Nanobody variants against human calsequestrin-2

The target is human calsequestrin-2 (UniProt O14958).

Target sequence: LNFPTYDGKDRVVSLSEKNFKQVLKKYDLLCLYYHEPVSSDKVTQKQFQLKEIVLELVAQVLEHKAIGFVMVDAKKEAKLAKKLGFDEEGSLYILKGDRTIEFDGEFAADVLVEFLLDLIEDPVEIISSKLEVQAFERIEDYIKLIGFFKSEDSEYYKAFEEAAEHFQPYIKFFATFDKGVAKKLSLKMNEVDFYEPFMDEPIAIPNKPYTEEELVEFVKEHQRPTLRRLRPEEMFETWEDDLNGIHIVAFAEKSDPDGYEFLEILKQVARDNTDNPDLSILWIDPDDFPLLVAYWEKTFKIDLFRPQIGVVNVTDADSVWMEIPDDDDLPTAEELEDWIEDVLSGKIN

Starting nanobody, numbered sequentially along the chain: QVQLQESGGGLVQAGGSLRLSCTTSGFMLDFYAFSWFRQAPGEEREFVGAISFSGSTTDYADSVKGRFTISRDNAKNTFYLQMNSLKTEDTAVYYCAKSRFRYMDQEPSEYDYWGQGTQVTVSS

This is the structural model for those sequences.
Amino acid sequence: LNFPTYDGKDRVVSLSEKNFKQVLKKYDLLCLYYHEPVSSDKVTQKQFQLKEIVLELVAQVLEHKAIGFVMVDAKKEAKLAKKLGFDEEGSLYILKGDRTIEFDGEFAADVLVEFLLDLIEDPVEIISSKLEVQAFERIEDYIKLIGFFKSEDSEYYKAFEEAAEHFQPYIKFFATFDKGVAKKLSLKMNEVDFYEPFMDEPIAIPNKPYTEEELVEFVKEHQRPTLRRLRPEEMFETWEDDLNGIHIVAFAEKSDPDGYEFLEILKQVARDNTDNPDLSILWIDPDDFPLLVAYWEKTFKIDLFRPQIGVVNVTDADSVWMEIPDDDDLPTAEELEDWIEDVLSGKIN
Amino acid sequence: QVQLQESGGGLVQAGGSLRLSCTTSGFMLDFYAFSWFRQAPGEEREFVGAISFSGSTTDYADSVKGRFTISRDNAKNTFYLQMNSLKTEDTAVYYCAKSRFRYMDQEPSEYDYWGQGTQVTVSS
Repeated sequence: LNFPTYDGKDRVVSLSEKNFKQVLKKYDLLCLYYHEPVSSDKVTQKQFQLKEIVLELVAQVLEHKAIGFVMVDAKKEAKLAKKLGFDEEGSLYILKGDRTIEFDGEFAADVLVEFLLDLIEDPVEIISSKLEVQAFERIEDYIKLIGFFKSEDSEYYKAFEEAAEHFQPYIKFFATFDKGVAKKLSLKMNEVDFYEPFMDEPIAIPNKPYTEEELVEFVKEHQRPTLRRLRPEEMFETWEDDLNGIHIVAFAEKSDPDGYEFLEILKQVARDNTDNPDLSILWIDPDDFPLLVAYWEKTFKIDLFRPQIGVVNVTDADSVWMEIPDDDDLPTAEELEDWIEDVLSGKIN
Repeated sequence: QVQLQESGGGLVQAGGSLRLSCTTSGFMLDFYAFSWFRQAPGEEREFVGAISFSGSTTDYADSVKGRFTISRDNAKNTFYLQMNSLKTEDTAVYYCAKSRFRYMDQEPSEYDYWGQGTQVTVSS
């Protein structure tokens, strides 16, 4: 995204007990920064000023949308914070209709703009043509669901749409009402298929038709794919979702020929091991995190722009990385599987 | 259709306890603040207490602080008012209410759906 220069206009509203009801009623979508008290410490003041500038820039870029941008000082407005029920200082909350989302991603203007734009879209994308089926099929690096329903008025479609609202914008929900599309995707009436990233075949969600609660439960139980991409908009939530105190982390720059090839090998490993509930490989494309590259290279003592796979301890950030020979050959799928088995068995830590 | 239904009222001696329940349907419980109000004969509805959408904060009228506790059980679509150390002035019809917006408030006008009420009578 190309961002304009900040024009200096104040668009982010400071909430108080006097104005909050008017502001909250004005917007269907509200981005609310519940910030810690701004201390006299220069480091803390600078960090707050940087976040405030990010929010002002986002508000400028999205000024043509019906999105409100507000701040609440946790100390100055403690009584208001109590009324709003927010209890985690320093958090960014996004209020959409009846939904409250705690934003757990990178506090960056481009990340927030894309996240908010995704939230103003319908939670379910309707597919009605062959071209749209092809576009759906090209999406391989997201969890996605697709269902076939009689119409928008179907109680089963409404349950599906309500389930989609729980996961917007992180998980992609699609639906069709067209029998031709359903036939092409091998969908039966009221059936929902769940697509794990990078897998050849979807899972038909068992026991159709479904309630909202059954769909939400199924998706929650299947949110840790065997291979998943780390994304800026949910990076901290994803990092908190470790297995037994570790992450298996793979760096693969998709735009680089060696990174692309390594990613293809990782996909093969994931496909061959999707039945292993103890395995979830976290793929990081360093191009997605330009501000973190230097930090990760220093912390892990590796070159992020070469193929890498390692295990990271979530408690102390200790890591061990597979040695990839200097002879320019990438590891085979079998070599990766052997290394992964050593990690999971405890031979490597 | 949004519905709220109170239960658990009755006759109790001063110093006793009651637990009121509010069973809800037709909306997602974890998006709204909920409140208990009460109304004695010939009086306006009086705020008793509220619980935030997340359950993380509560607010109480001064007259019930320390004696009443509001809680919620989203799995049962129910929220509760635990009333301890009851006094005769606690005698009223008790109402549960759903907020219009996701914030707690003491004003009845900020609540769009109400239960039918349950009678609590505290004898001396």

All structures and outcomes here are computational predictions, and none has been confirmed by experiment.

Mutant 1. For binding to the target, M28R with E110W is predicted to be very harmful. In the starting binder, M28 in CDR1 rests against target H166, and E110 in CDR3 forms a salt bridge with target K21. The mutant cannot be placed reliably, so its contacts are unknown. Tryptophan cannot keep the charge pair, which may contribute, but the two changes are not separated. The start remains the best design so far.

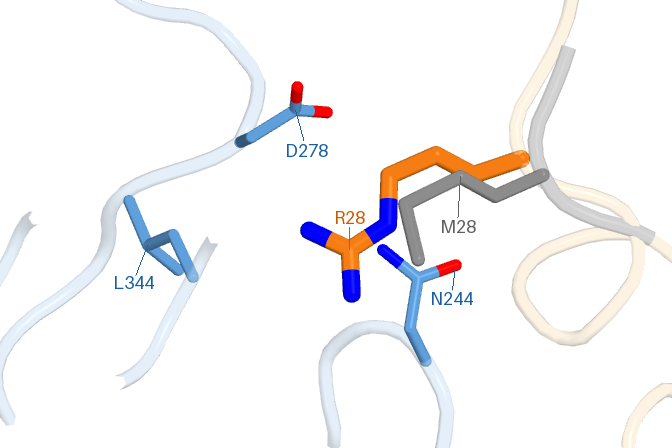
M28R with the old binder overlaid on the new pose, showing the old side chain in gray, the new one in orange and target N244, D278 and L344 in blue. Throughout, dashed lines are the polar contacts of just the one model drawn; the text follows the consensus of the predictions, so the two can differ.

Mutant 2. With M28D, S54H and T57E, interaction with the target is expected to be strongly disfavoured. Besides the M28 contact, these changes affect two small CDR2 residues: S54 hydrogen-bonds to the backbone of target G85, and T57 to that of target K82. No dependable complex emerges. Larger side chains may fit poorly so close to the target backbone, though M28D could also be responsible. None is kept.

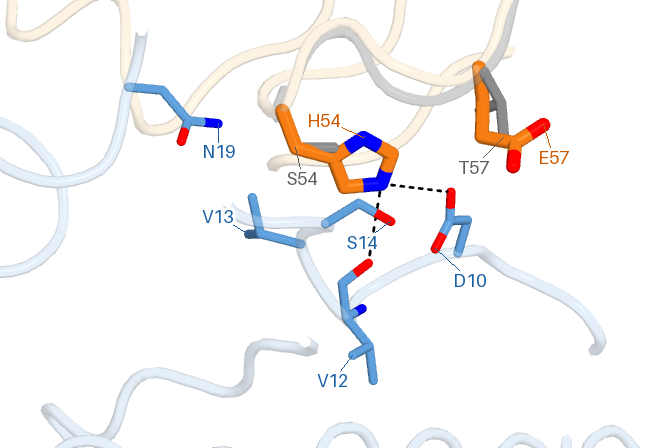
S54H and T57E with the old binder overlaid on the new pose, alongside target D10, V12, V13, S14 and N19.

Mutant 3. What M28D and S56T produce is weaker predicted binding. Binder S56 originally hydrogen-bonds to the backbone of target G85 and lies against D87 in the same loop. Threonine keeps the hydroxyl but adds a methyl group, while aspartate puts a charge where methionine meets target H166. The new pose is too uncertain to show which matters, and the start stays in place.

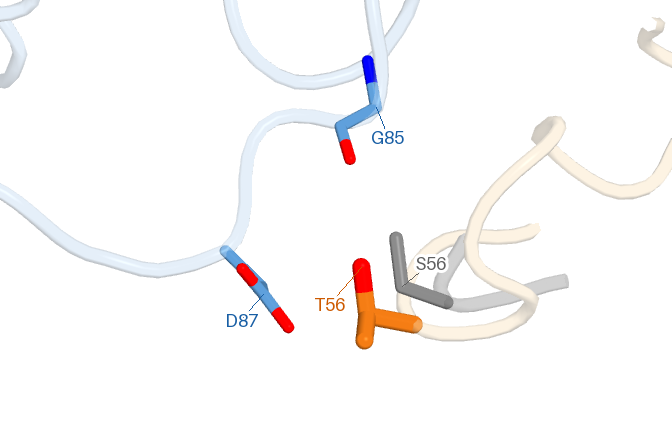
S56T with target G85 and D87.

Mutant 4. M28K, F101Y and M104F, and their computed consequence for complex formation: a gain. Binder K28 trades the contact with target H166 for a salt bridge to E212. In CDR3, F104 keeps the backbone hydrogen bond to target K83 and now lies against both K82 and K83, plausibly because a flat ring suits their hydrocarbon stems. Y101 has no stable partner, whereas F101 touches target K25. Elsewhere, binder D105 gains a salt bridge to target K83 and binder T57 reaches target G85, while binder F53 and S54 lose contacts with that loop. No single change can take the credit, and all three enter the best design so far.

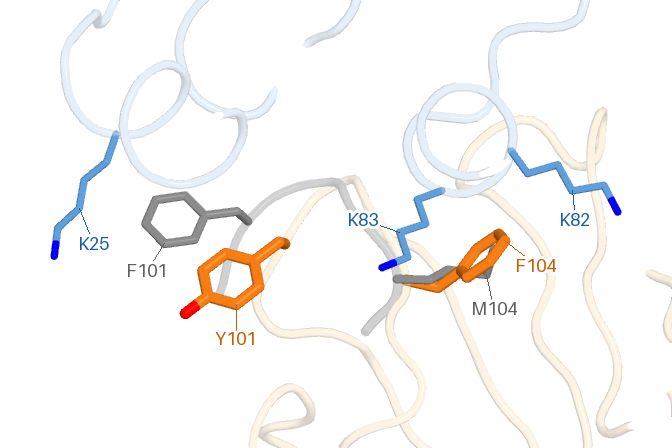
M104F and F101Y with target K25, K82 and K83.

Mutant 5. The D59E variant is one to drop, as it is predicted to bind far worse. Binder D59 in CDR2 forms a salt bridge with target K82 at the start, but only grazes it in the best design so far. Glutamate keeps the charge and adds one methylene, yet the mutant has no reliable placement. The contacts do not explain so large a loss.

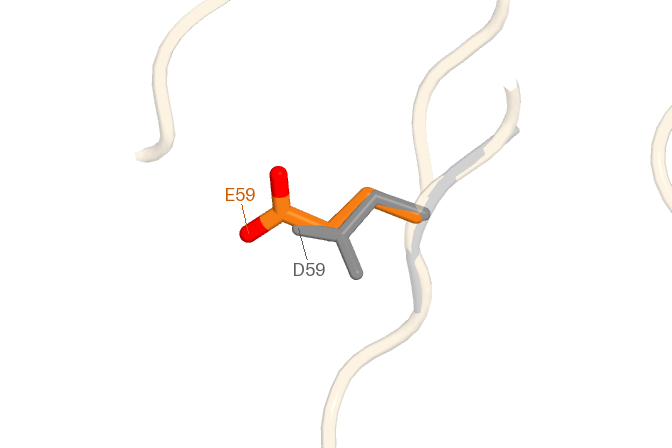
D59E with the old binder overlaid on the new pose.

Mutant 6. For target binding, K28R with F104M is modelled as highly detrimental. The changes replace the lysine paired with target E212 and the ring lying on target K82 and K83, and the resulting pose is uncertain. Arginine preserves the positive charge, so its different shape, the missing ring or both may be at fault. Mutant 4 remains the best design so far.

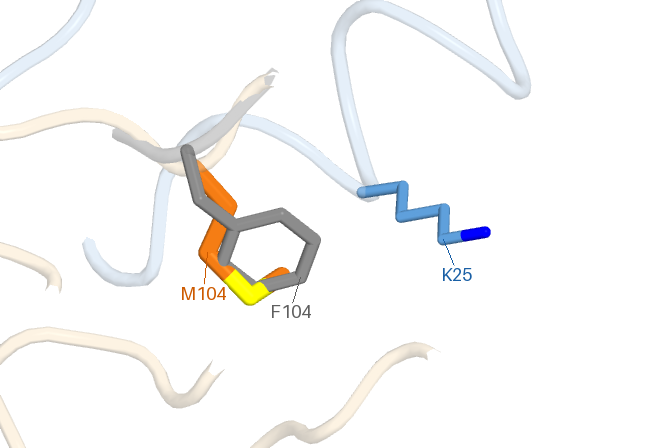
F104M with the old binder overlaid on the new pose, alongside target K25.

Mutant 7. Under F104M and E110A, the interaction is predicted to be heavily disfavoured. The ring at binder position 104 goes again, this time with the carboxylate that pairs with target K21. No trustworthy new contacts can be read. Both changes plausibly loosen the hold of CDR3 on the target's helical lysines, and neither is carried forward.

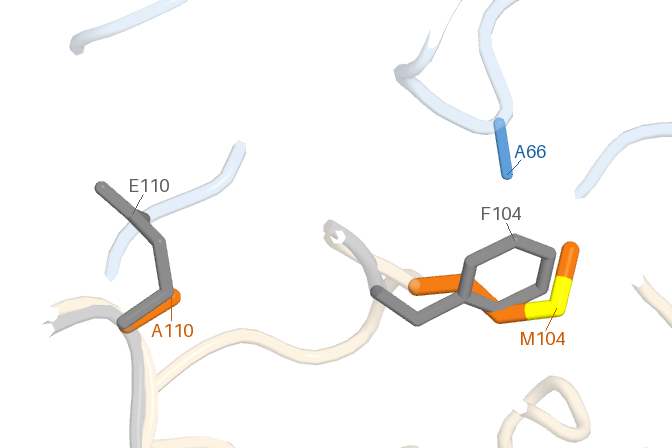
F104M and E110A with the old binder overlaid on the new pose, alongside target A66.

Mutant 8. Y101V and F104M produce much weaker computed binding. The complex is again poorly defined, and both changes are discarded. Binder Y101 has no lasting target contact to lose, which points toward F104 and its packing against target K82 and K83. Every mutant that restores methionine fares badly, but each carries a second change, and here valine could also alter the shape of CDR3.

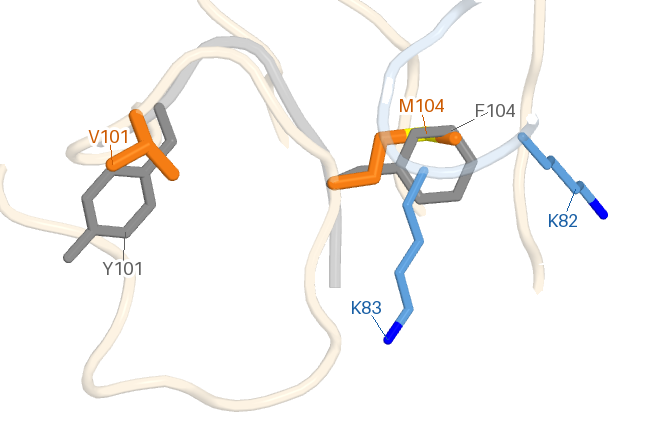
F104M and Y101V with target K82 and K83.

Mutant 9. F53W and its predicted effect on complex formation: a gain. Binder F53 in CDR2 sits against T100 on a target strand. Tryptophan retains that contact and adds a hydrogen bond to the backbone of target L84. Its indole NH offers a donor that phenylalanine lacks, which likely explains the benefit. Binder K28 also settles against target H166 and E212. W53 joins the best design so far.

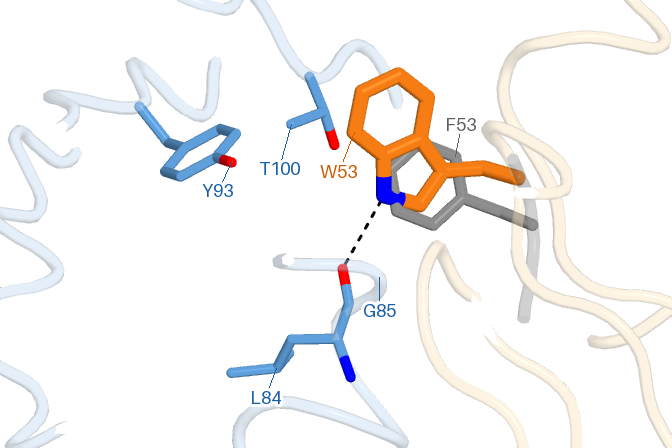
F53W with target L84, G85, Y93 and T100.

Mutant 10. The F31T variant brings no clear gain or loss in predicted binding. Binder F31 in CDR1 touches target D98 and R99, whereas threonine reaches only D98. Binder S54 and S56 gain hydrogen bonds to target G85 and D87, respectively, while binder K28 loses contacts with target E162, E165 and H166 and approaches the like-charged R99. These shifts may cancel, and the ring at position 31 appears dispensable. The change is not kept.

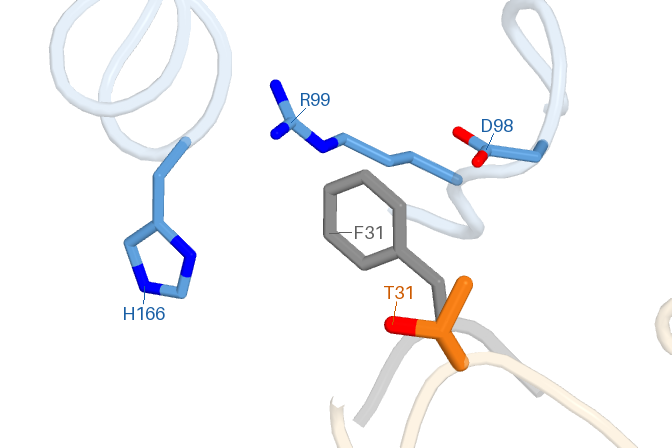
F31T with target D98, R99 and H166.

Mutant 11. For binding to the target, F31R is predicted to be beneficial. Arginine preserves the packing against target D98 and R99 and adds a salt bridge to D98, apparently outweighing the nearby positive charge of R99. Binder S54 and S56 gain the same hydrogen bonds as with threonine, and K28 loses the same contacts, so the salt bridge with retained packing is the likelier source of the advantage. Binder Y101 also comes to rest on target K25. This mutant becomes the best design so far.

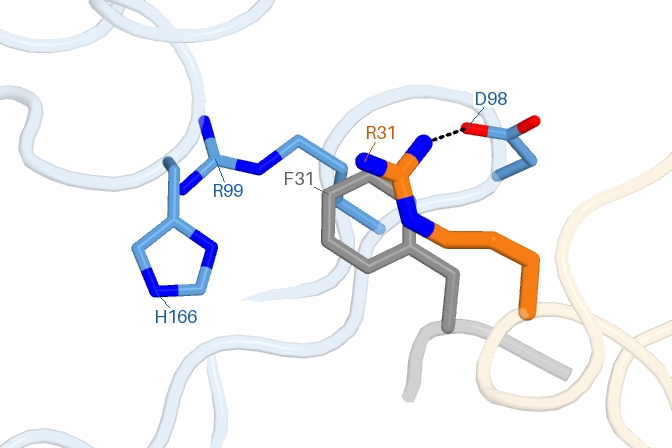
F31R with target D98, R99 and H166.

Mutant 12. With W53K, interaction with the target is expected to be sharply disfavoured. Binder W53 supplies both packing on target T100 and a hydrogen bond to the L84 backbone, and the lysine mutant finds no convincing pose. Lysine can donate hydrogen bonds too, but it is flexible and costly to bury. Since phenylalanine and tryptophan both support a defined complex, the site seems to prefer an aromatic ring. W53 stays.

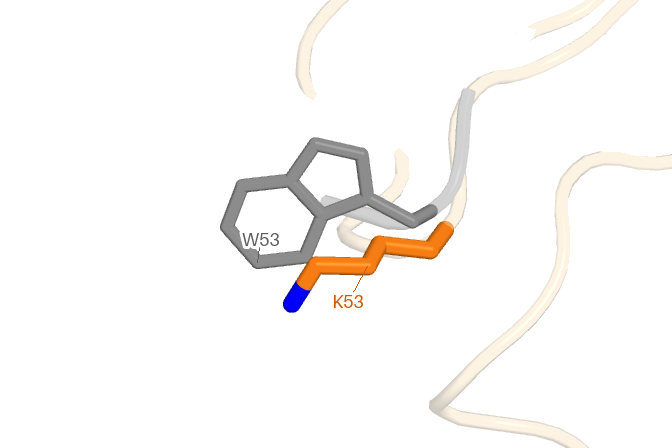
W53K with the old binder overlaid on the new pose.

Mutant 13. What R102Q produces is essentially unaltered binding in the model. Binder R102 in CDR3 lies against target L95 and hydrogen-bonds to T100 and the backbones of G97 and R99. Glutamine keeps only the G97 bond and picks up contact with target D98. Binder D105 gains a salt bridge to target K83, possibly compensating, while binder Y101 leaves target K25. The arginine's network seems less essential than it looks, but the change offers no advantage and is not adopted.

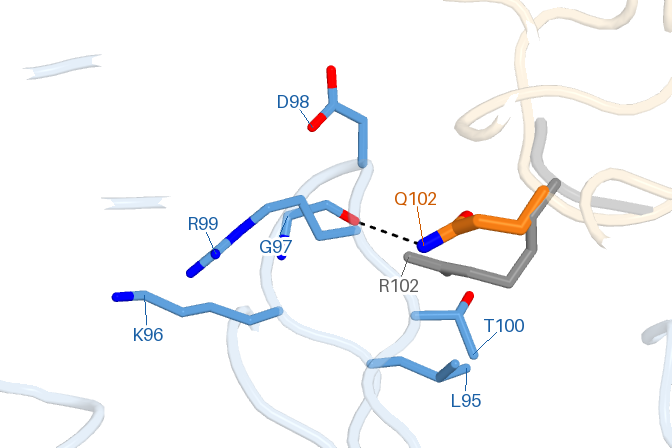
R102Q with target L95, K96, G97, D98, R99 and T100.

Mutant 14. R31Y and F104S, and their modelled consequence for the complex: a loss. Binder Y31 still touches target D98 and R99 but cannot form the salt bridge. Binder S104 only brushes target K83, losing the ring's packing and the backbone hydrogen bond. The salt bridge from binder E110 to target K21 also disappears, and new contacts by binder K28 and W53 do not make up the difference. Either change could contribute, and neither is kept. The loss is milder than in the F104M mutants, so side-chain size at 104 cannot alone explain those results.

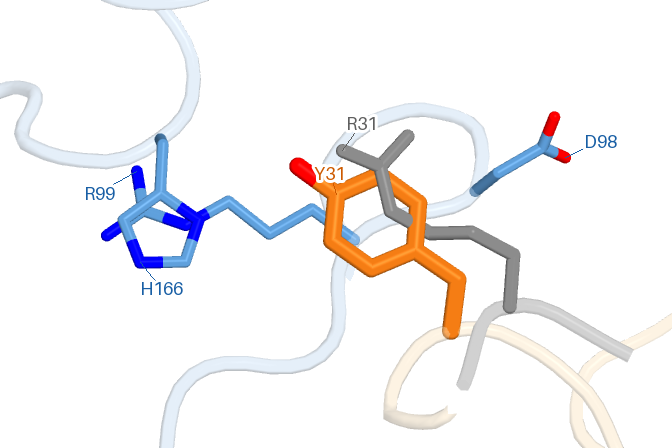
R31Y with target D98, R99 and H166.

The best design overall is mutant 11, which carries M28K, F31R, F53W, F101Y and M104F. It is predicted to bind far better than the start, with a confidently modelled interface.

Final sequence: QVQLQESGGGLVQAGGSLRLSCTTSGFKLDRYAFSWFRQAPGEEREFVGAISWSGSTTDYADSVKGRFTISRDNAKNTFYLQMNSLKTEDTAVYYCAKSRYRYFDQEPSEYDYWGQGTQVTVSS

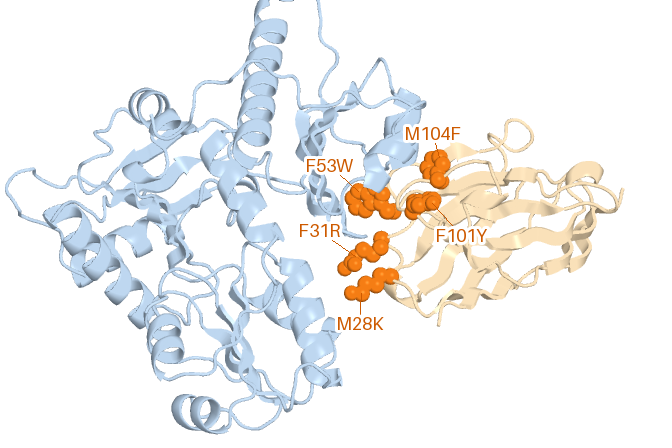
The whole final complex, with the target in pale blue, the binder in pale orange and side chains that differ from the start as orange spheres.

The predictions favour a binder that combines aromatic packing with well-placed charge pairs. The clearest preferences, each isolated by a single change, are arginine at binder position 31 to pair with target D98, and tryptophan at 53 to cover target T100 and bond to the L84 backbone. Lysine at 28, facing target E212, and phenylalanine at 104, against target K82 and K83, are supported only in combinations, as is tyrosine at 101.

Around these, the favoured interface keeps binder Y103 against the target helices at F20, L24 and L84, acidic binder residues at 105 and 110 beside target K21, and small hydroxyl side chains at 54, 56 and 57 along target K82 to D87. Binder position 102 accepts arginine or glutamine. The predictions argue against lysine at 53 and even the conservative glutamate at 59. Less directly, they also argue against removing the ring at 104 or the acid at 110, enlarging the small CDR2 residues, and placing arginine or aspartate at 28.